Researcher: A phenylalanine sits among acidic residues on one helix of our target, a DNA-binding protein from Dysosmobacter, or possibly one domain of it. The binder is an antibody Fv, numbered sequentially along each chain.

The target sequence: MSESRYYRDNLADILEFTEGRHLLSLEDVRRFTGIKKYSTLKNRFPFNGSKISAATLARSLSEVSK

The starting antibody: VH: QVQLQESGPGLVKPSETLSLTCSVSGASISDYKWIWIRQPAGKGLEWIGRFQSSGDIKYNPSLRSRVTMSVDTSKNQFSLKLTSVTAADTAVYYCARLEFTFSTGRFRDYWGQGTLVTVSS VL: DIQMTQSPATLSASVGDRVSITCRASQSIDIFVAWYQQKPGKAPKLLIYKASTLQSGVPSRFSGSGSGSEFTLTISSLQPDDFAIYYCQQRATLPYTFGQGTKVEIK

Here is the predicted structure of the unmutated complex.
Amino acid sequence: MSESRYYRDNLADILEFTEGRHLLSLEDVRRFTGIKKYSTLKNRFPFNGSKISAATLARSLSEVSK
Amino acid sequence: QVQLQESGPGLVKPSETLSLTCSVSGASISDYKWIWIRQPAGKGLEWIGRFQSSGDIKYNPSLRSRVTMSVDTSKNQFSLKLTSVTAADTAVYYCARLEFTFSTGRFRDYWGQGTLVTVSS
Amino acid sequence: DIQMTQSPATLSASVGDRVSITCRASQSIDIFVAWYQQKPGKAPKLLIYKASTLQSGVPSRFSGSGSGSEFTLTISSLQPDDFAIYYCQQRATLPYTFGQGTKVEIK
Repeated sequence: MSESRYYRDNLADILEFTEGRHLLSLEDVRRFTGIKKYSTLKNRFPFNGSKISAATLARSLSEVSK
Repeated sequence: QVQLQESGPGLVKPSETLSLTCSVSGASISDYKWIWIRQPAGKGLEWIGRFQSSGDIKYNPSLRSRVTMSVDTSKNQFSLKLTSVTAADTAVYYCARLEFTFSTGRFRDYWGQGTLVTVSS
Repeated sequence: DIQMTQSPATLSASVGDRVSITCRASQSIDIFVAWYQQKPGKAPKLLIYKASTLQSGVPSRFSGSGSGSEFTLTISSLQPDDFAIYYCQQRATLPYTFGQGTKVEIK
């Protein structure tokens, strides 16, 4: 599966979840992924401070799903 | 199994307040997004607003001046109030949960059965 | 608010026909469209989300296509059970607006 296919699917799911927001908080990511611990989220995803872009999150999830 | 059920008065007088409650079983109201949608007889659907566990509430701007949603987590219920009603507010009112959940990989549409509210003298 | 305009308003067809319903958004909504079926006295039922993804349990004769501002729901071989009203909904930006509906009548 190409990275662009997983990426686009993940980005679409994120943007529907956020109701069009392109910037997610830790809480947004916790609810979206189901990962409950904030320390796990910060270790697993490249947050910039307490925020991550939808595009960055989608890319990170695409790499994990491989 | 997730179930939603609307309850409230079926008849409301003009200029008064419409009040409805959605009772949820099979899921915690502290999770997910919970919405109100209405449908006038023989007409299309109108999204009213949604509540989510962060406490964030969003309303349709067309109704924002008249609408309030609230939550009672101890009863696993969320509610709708619409003030200053007119005949145009006569509709079937649905509560629903309509969202994709990444952890399950599934979109889940749960609807109440709908409740007719008539605004009449 | 994003307006969703459906056509046709009413569609009469025979069992076995291929039918299509179009939904047009007043601005680009990417793929963020859902399609619902509603039968008399019942709540709507989700058929398709993300423009083309078929909901679990929905017959494969239903399909969706489109992106940007124009979307199509297609029923490849109309069945008697498909007599209903169909709605599109944009899910790109709140409030999530619906099309006005298309009534499918079986001849």

Modeller: That residue is target Phe17, with Asp13 and Glu16 on the same helix and Glu19 in the following loop. All structures and binding outcomes here come from computation, and none from measurement.

Researcher: What happens with heavy-chain Arg50Lys/Phe100Leu and light-chain Ile31Val?

Modeller: Heavy-chain Arg50 forms a salt bridge with target Glu19, heavy-chain Phe100 rests against target Asp13, and light-chain Ile31 grazes target Ala12. The modelled interface deteriorates sharply, with no reliable placement of the antibody. Shortening the cation or removing the ring could be responsible, but the swaps cannot be separated.

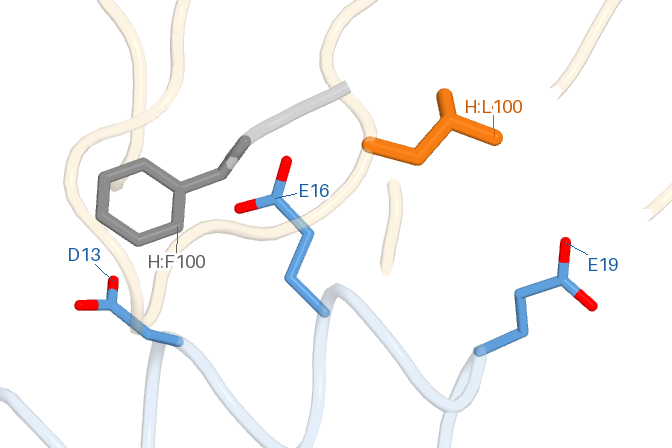
Heavy-chain Phe100Leu near target Asp13, Glu16 and Glu19, with the old side chain gray, the new one orange and target residues blue. In every panel, a dashed line is a polar contact in that particular model; the description keeps to bonds found in a majority of the models.

Researcher: And heavy-chain Ser103Val with light-chain Phe32Tyr?

Modeller: The serine brushes target Phe32 and Thr33, while the light-chain ring lies against target Ala12 and Leu15. This variant is a much poorer predicted binder, and its position is uncertain. A hydroxyl may suit that nonpolar patch badly, or the branched valine may disturb CDR-H3.

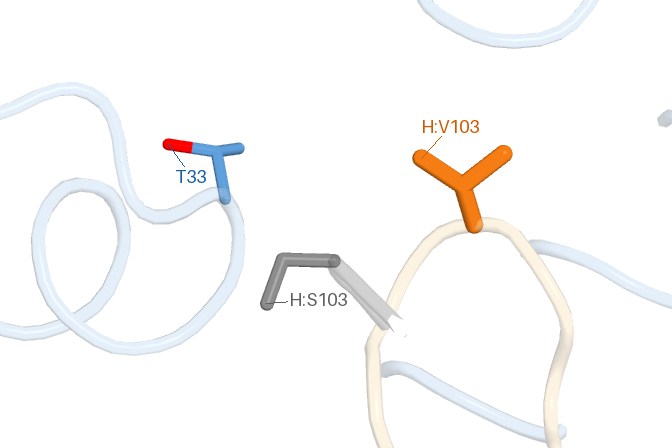
Heavy-chain Ser103Val beside target Thr33.

Researcher: What about light-chain Arg91Thr alone?

Modeller: This CDR-L3 arginine leans on target Glu16 and pairs with its charge. The swap is expected to reduce affinity greatly, and no dependable pose remains. Threonine is short and neutral, so the lost salt bridge is the likely cause.

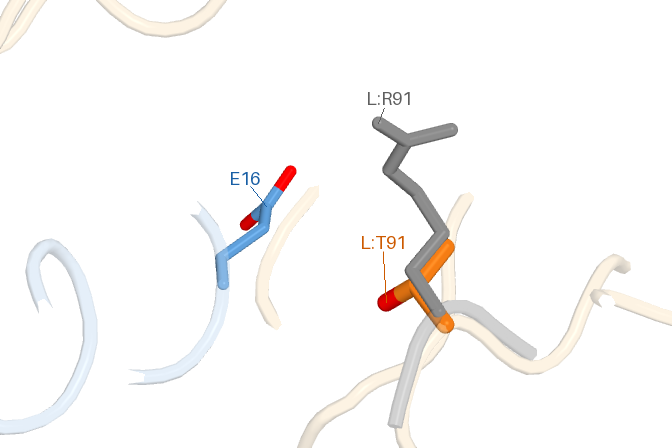
Light-chain Arg91Thr beside target Glu16.

Researcher: How does heavy-chain Trp34Ser/Phe102Tyr fare?

Modeller: The tryptophan has no stable target contact, while the CDR-H3 phenylalanine meets target Phe32 and Leu61. The modelled interface improves greatly, making this the current lead. Tyrosine keeps both partners, heavy-chain Phe100 and Phe107 gain contact with target Phe17, and heavy-chain Gln52 settles against target Arg31. The loops may seat more closely, though neither swap can take the credit alone.

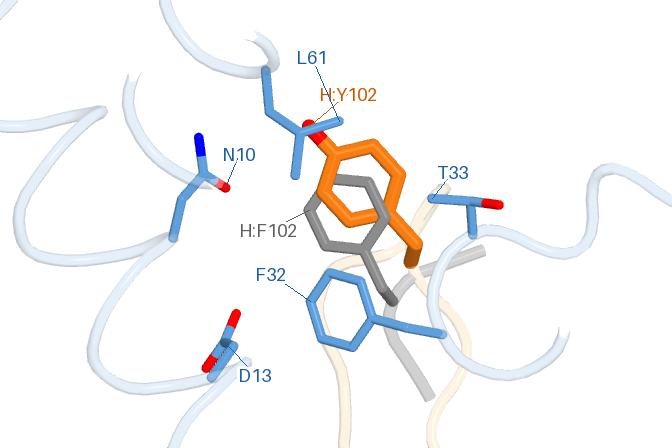
Heavy-chain Phe102Tyr with target Phe32, Thr33 and Leu61.

Researcher: From that lead, what does light-chain Leu94Ser do?

Modeller: The leucine lies alongside target Glu19. Replacing it is predicted to be very harmful, leaving the binding geometry unresolved. A small polar side chain probably cannot cover the glutamate's carbon stem as leucine does.

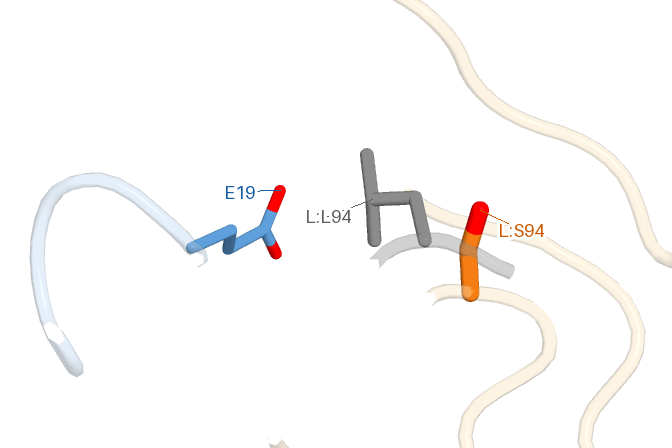
Light-chain Leu94Ser beside target Glu19.

Researcher: What of heavy-chain Lys33Arg with light-chain Phe32Asp?

Modeller: The lysine hydrogen-bonds to the backbone of target Phe17 and pairs with Glu19; the light-chain ring covers target Ala12, Leu15 and Glu16. The modelled interaction gets far weaker, with no trustworthy pose. Aspartate plausibly trades packing for repulsion on this acidic helix, and arginine may fit poorly too.

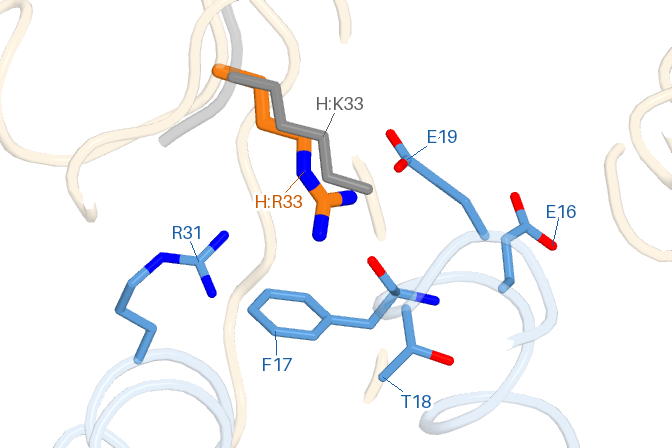
Heavy-chain Lys33Arg with target Glu16, Phe17 and Glu19.

Researcher: And heavy-chain Gln52Asn/Phe100Val with light-chain Tyr49Val?

Modeller: The glutamine hydrogen-bonds to target Arg31, the phenylalanine contacts target Asp13, Phe17 and Phe32, and the framework tyrosine skims target Glu16. Predicted binding is much poorer, and the new contacts cannot be read reliably. All three side chains shrink, so they may fall short of their partners.

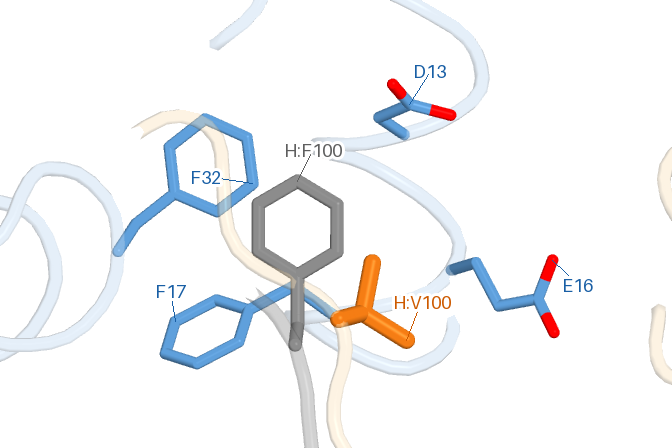
Heavy-chain Phe100Val with target Asp13, Glu16, Phe17 and Phe32.

Researcher: What does heavy-chain Leu98Arg bring?

Modeller: This CDR-H3 leucine makes no consistent contact with the target. The swap is expected to enhance affinity and joins the current lead. Arginine has no consistent contact either, although heavy-chain Arg50 now nestles against target Glu19. Extra positive charge near an acidic site may help, but direct contacts do not explain the gain.

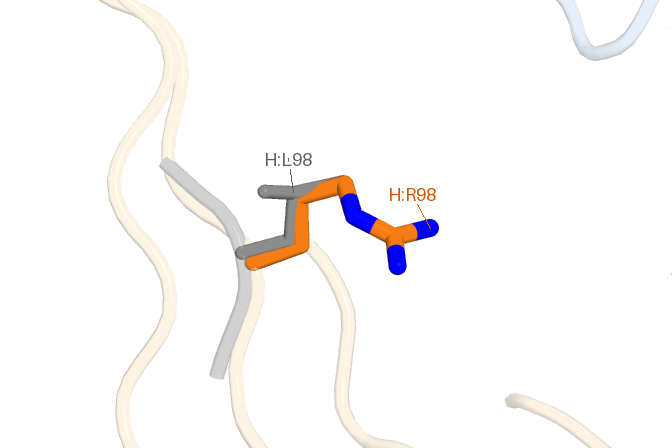
Heavy-chain Leu98Arg, with no target residue near enough to draw.

Researcher: How about heavy-chain Lys33Tyr?

Modeller: In CDR-H1, the lysine still holds target Glu19 and the backbone of target Phe17. The variant is a poorer predicted binder. Tyrosine keeps the backbone bond and rests against the glutamate, but the salt bridge goes. That loss apparently outweighs new contacts from heavy-chain Gln52 to target Asp28 and light-chain Lys50 to target Glu16.

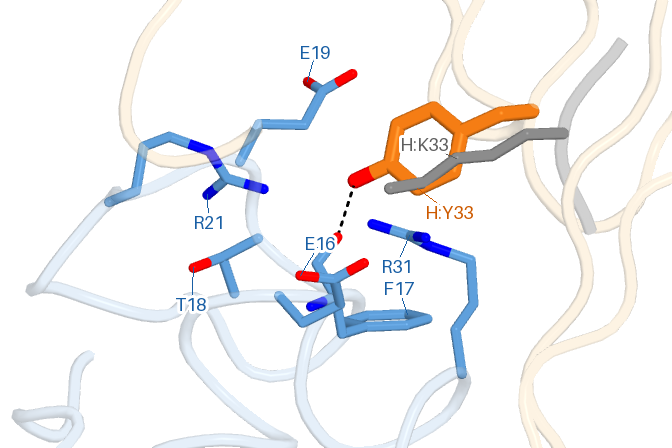
Heavy-chain Lys33Tyr with target Glu16, Phe17 and Glu19.

Researcher: What follows from heavy-chain Phe107Leu with light-chain Lys50Ile?

Modeller: The ring spans target Asp13, Glu16 and Phe17, and the CDR-L2 lysine touches target Ala12 while pairing with Asp13. The modelled interface deteriorates severely, and no credible arrangement emerges. Losing the broad ring, the charge or both could account for it.

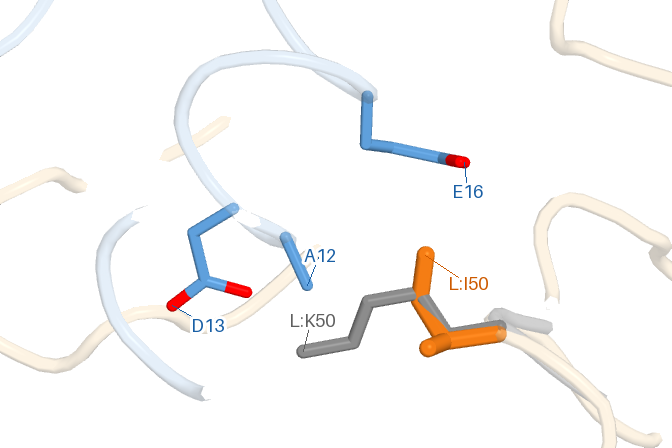
Light-chain Lys50Ile with target Ala12, Asp13 and Glu16.

Researcher: And light-chain Arg91His/Tyr96Asn?

Modeller: The arginine bridges to target Glu16, and the tyrosine flanks target Glu19. Together the swaps are predicted to be very harmful, with the pose left in doubt. Histidine, like threonine earlier, lacks arginine's reach and dependable charge, though losing the tyrosine may also matter.

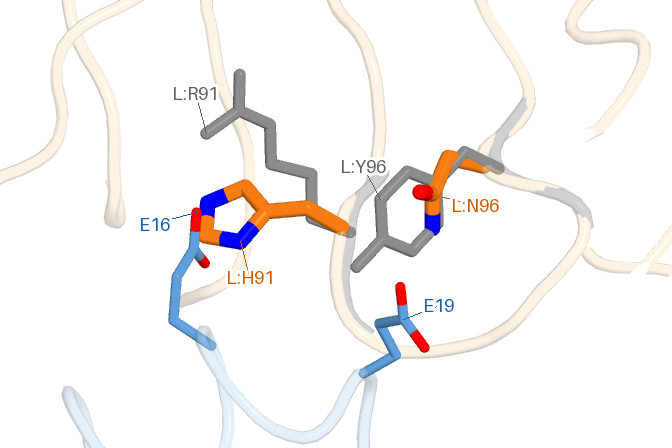
Light-chain Arg91His/Tyr96Asn with target Glu16 and Glu19.

Researcher: What about heavy-chain Phe107Tyr with light-chain Ala92Gly/Tyr96Trp?

Modeller: The phenylalanine covers target Asp13, Glu16 and Phe17, the alanine just reaches target Glu19 and Gly20, and the light-chain tyrosine adjoins target Glu19. Predicted binding is about unchanged, so the current lead stays. Glycine makes a backbone-to-backbone hydrogen bond with target Gly20, and tryptophan maintains contact with target Glu19. However, heavy-chain Tyr107 keeps only target Glu16, and heavy-chain Asp56 nears the like-charged target Asp28. Gains and losses may cancel.

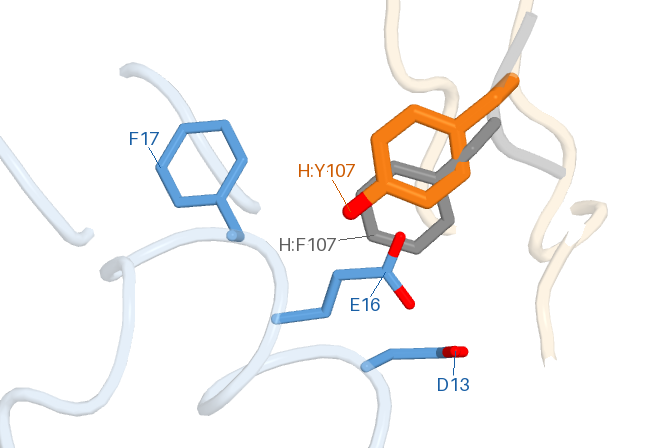
Heavy-chain Phe107Tyr with target Asp13, Glu16 and Phe17.

Researcher: How does heavy-chain Lys33Val compare?

Modeller: The lysine's partners are again target Glu19 and the Phe17 backbone. The modelled interaction gets weaker. Valine makes no lasting target contact, presumably because it is short and its side chain offers neither charge nor a hydrogen-bond donor.

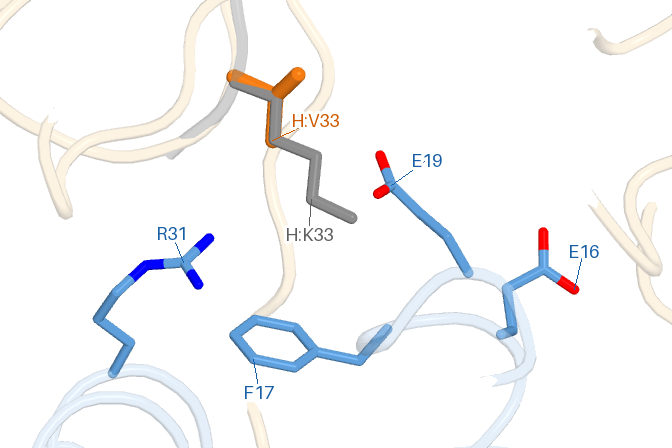
Heavy-chain Lys33Val with target Phe17 and Glu19.

Researcher: And heavy-chain Lys33Tyr/Gln52Tyr with light-chain Tyr96Trp?

Modeller: The lysine has those same partners, the CDR-H2 glutamine now only brushes target Arg21 and Arg31, and the light-chain tyrosine lies against target Glu19. This is a better predicted binder and becomes the current lead.

Heavy-chain Tyr33 keeps the backbone bond and presses against target Phe17 and Glu19. Heavy-chain Tyr52 hydrogen-bonds to target Asp28 and meets target Arg31 through packing and a backbone hydrogen bond, while heavy-chain Ser53 loses its bond to that arginine. Light-chain Trp96 merely grazes target Glu19. Heavy-chain Arg98 gains a bond to the target Glu16 backbone, though heavy-chain Arg50 approaches the like-charged target Arg21.

Since heavy-chain Lys33Tyr alone is predicted to be harmful, its companions appear to compensate. The contacts point to heavy-chain Tyr52, but no variant isolates it.

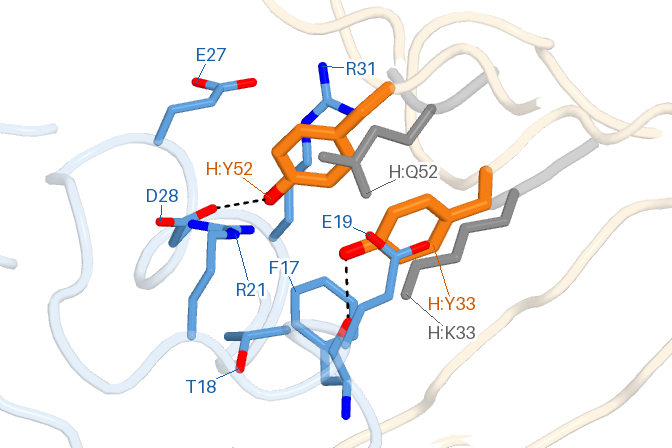
Heavy-chain Lys33Tyr/Gln52Tyr with target Phe17, Glu19, Asp28 and Arg31.

Researcher: What does light-chain Leu94Gly do in that setting?

Modeller: The leucine still borders target Glu19. Its removal is expected to reduce affinity. Glycine has no persistent target contact, which, like the serine result, suggests that this position needs nonpolar bulk.

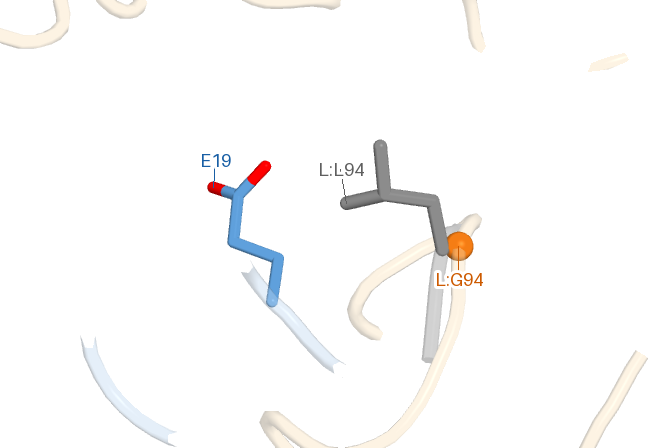
Light-chain Leu94Gly beside target Glu19.

Researcher: How about heavy-chain Ser30Met/Tyr32Arg/Asp56Glu?

Modeller: The serine's backbone bonds to target Arg31, the tyrosine sits against target Phe17, and the aspartate lightly touches target Arg21. The modelled interface deteriorates greatly, with no convincing placement. Exchanging a ring for a charge beside target Phe17 is a plausible cause, though the other swaps may contribute.

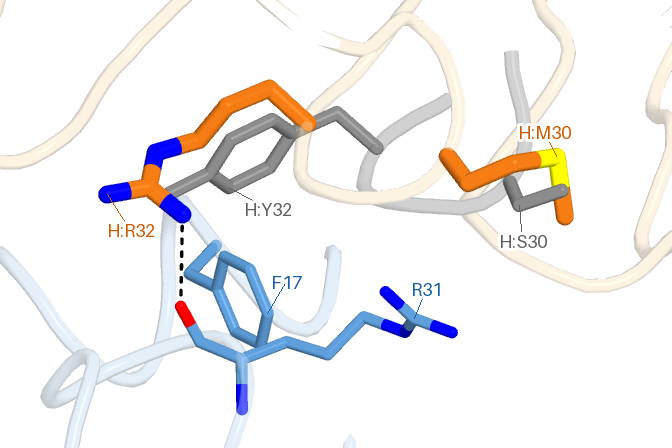
Heavy-chain Ser30Met/Tyr32Arg with target Phe17 and Arg31.

Researcher: And heavy-chain Asp56Thr/Ser103Ala with light-chain Phe32Ile?

Modeller: The aspartate skims target Arg21, the serine has no regular partner, and the ring covers target Ala12, Leu15 and Glu16. The modelled interaction gets much weaker. Isoleucine keeps those partners, and neither new heavy-chain residue engages the target steadily. Despite added light-chain contacts with target Ala12, Glu19 and Gly20, heavy-chain Tyr33 loses packing against target Phe17 and Glu19, as does heavy-chain Arg50 against the latter. The antibody may shift at the heavy chain's expense.

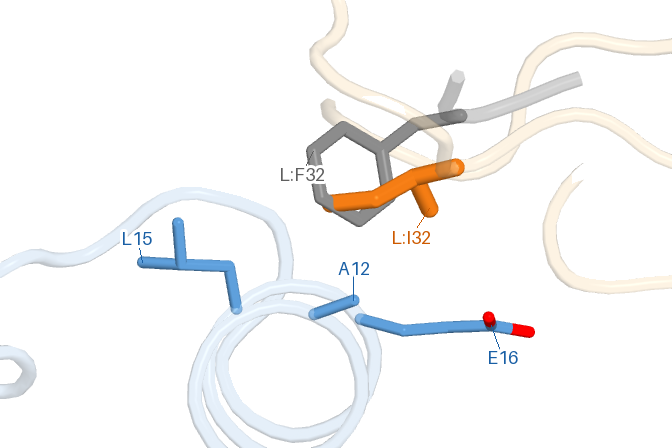
Light-chain Phe32Ile with target Ala12, Leu15 and Glu16.

Researcher: Which design comes out best overall?

Modeller: The one carrying heavy-chain Lys33Tyr/Trp34Ser/Gln52Tyr/Leu98Arg/Phe102Tyr and light-chain Tyr96Trp. It is a far better predicted binder than the start, with a confidently modelled interface.

Its sequence: VH: QVQLQESGPGLVKPSETLSLTCSVSGASISDYYSIWIRQPAGKGLEWIGRFYSSGDIKYNPSLRSRVTMSVDTSKNQFSLKLTSVTAADTAVYYCARREFTYSTGRFRDYWGQGTLVTVSS VL: DIQMTQSPATLSASVGDRVSITCRASQSIDIFVAWYQQKPGKAPKLLIYKASTLQSGVPSRFSGSGSGSEFTLTISSLQPDDFAIYYCQQRATLPWTFGQGTKVEIK

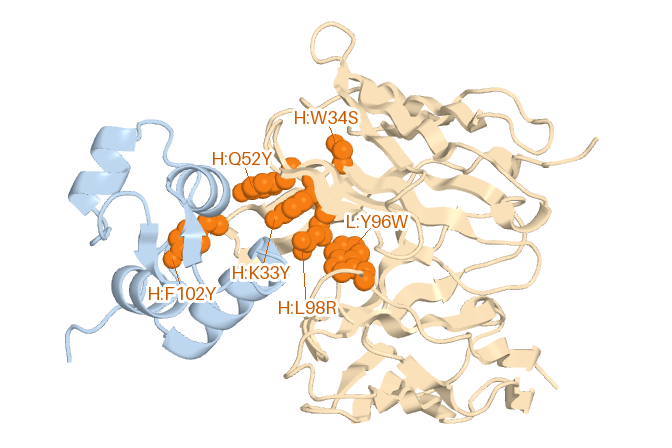
The whole final complex, with the target pale blue, the binder pale orange and side chains that differ from the start as orange spheres.

Researcher: So what does this target want from a binder?

Modeller: The predictions favor aromatic rings around target Phe17, here heavy-chain Tyr32, Tyr33, Phe100 and Phe107. Heavy-chain Tyr102 extends that cover to target Phe32 and Leu61, and light-chain Phe32 to target Ala12 and Leu15. Heavy-chain Tyr52 offers both packing and hydrogen bonding around target Asp28 and Arg31.

They also favor positive partners for the acids: light-chain Lys50 for target Asp13, light-chain Arg91 and, in the final design, heavy-chain Arg98 for target Glu16, and heavy-chain Arg50 for target Glu19, with light-chain Leu94 alongside.

Single swaps argue against a short neutral residue at light-chain 91, a small one at light-chain 94, and giving up the charge of heavy-chain Lys33 without compensation. Shrinking the interface rings or replacing them with charged residues also looks unfavorable, though that rests on combined swaps.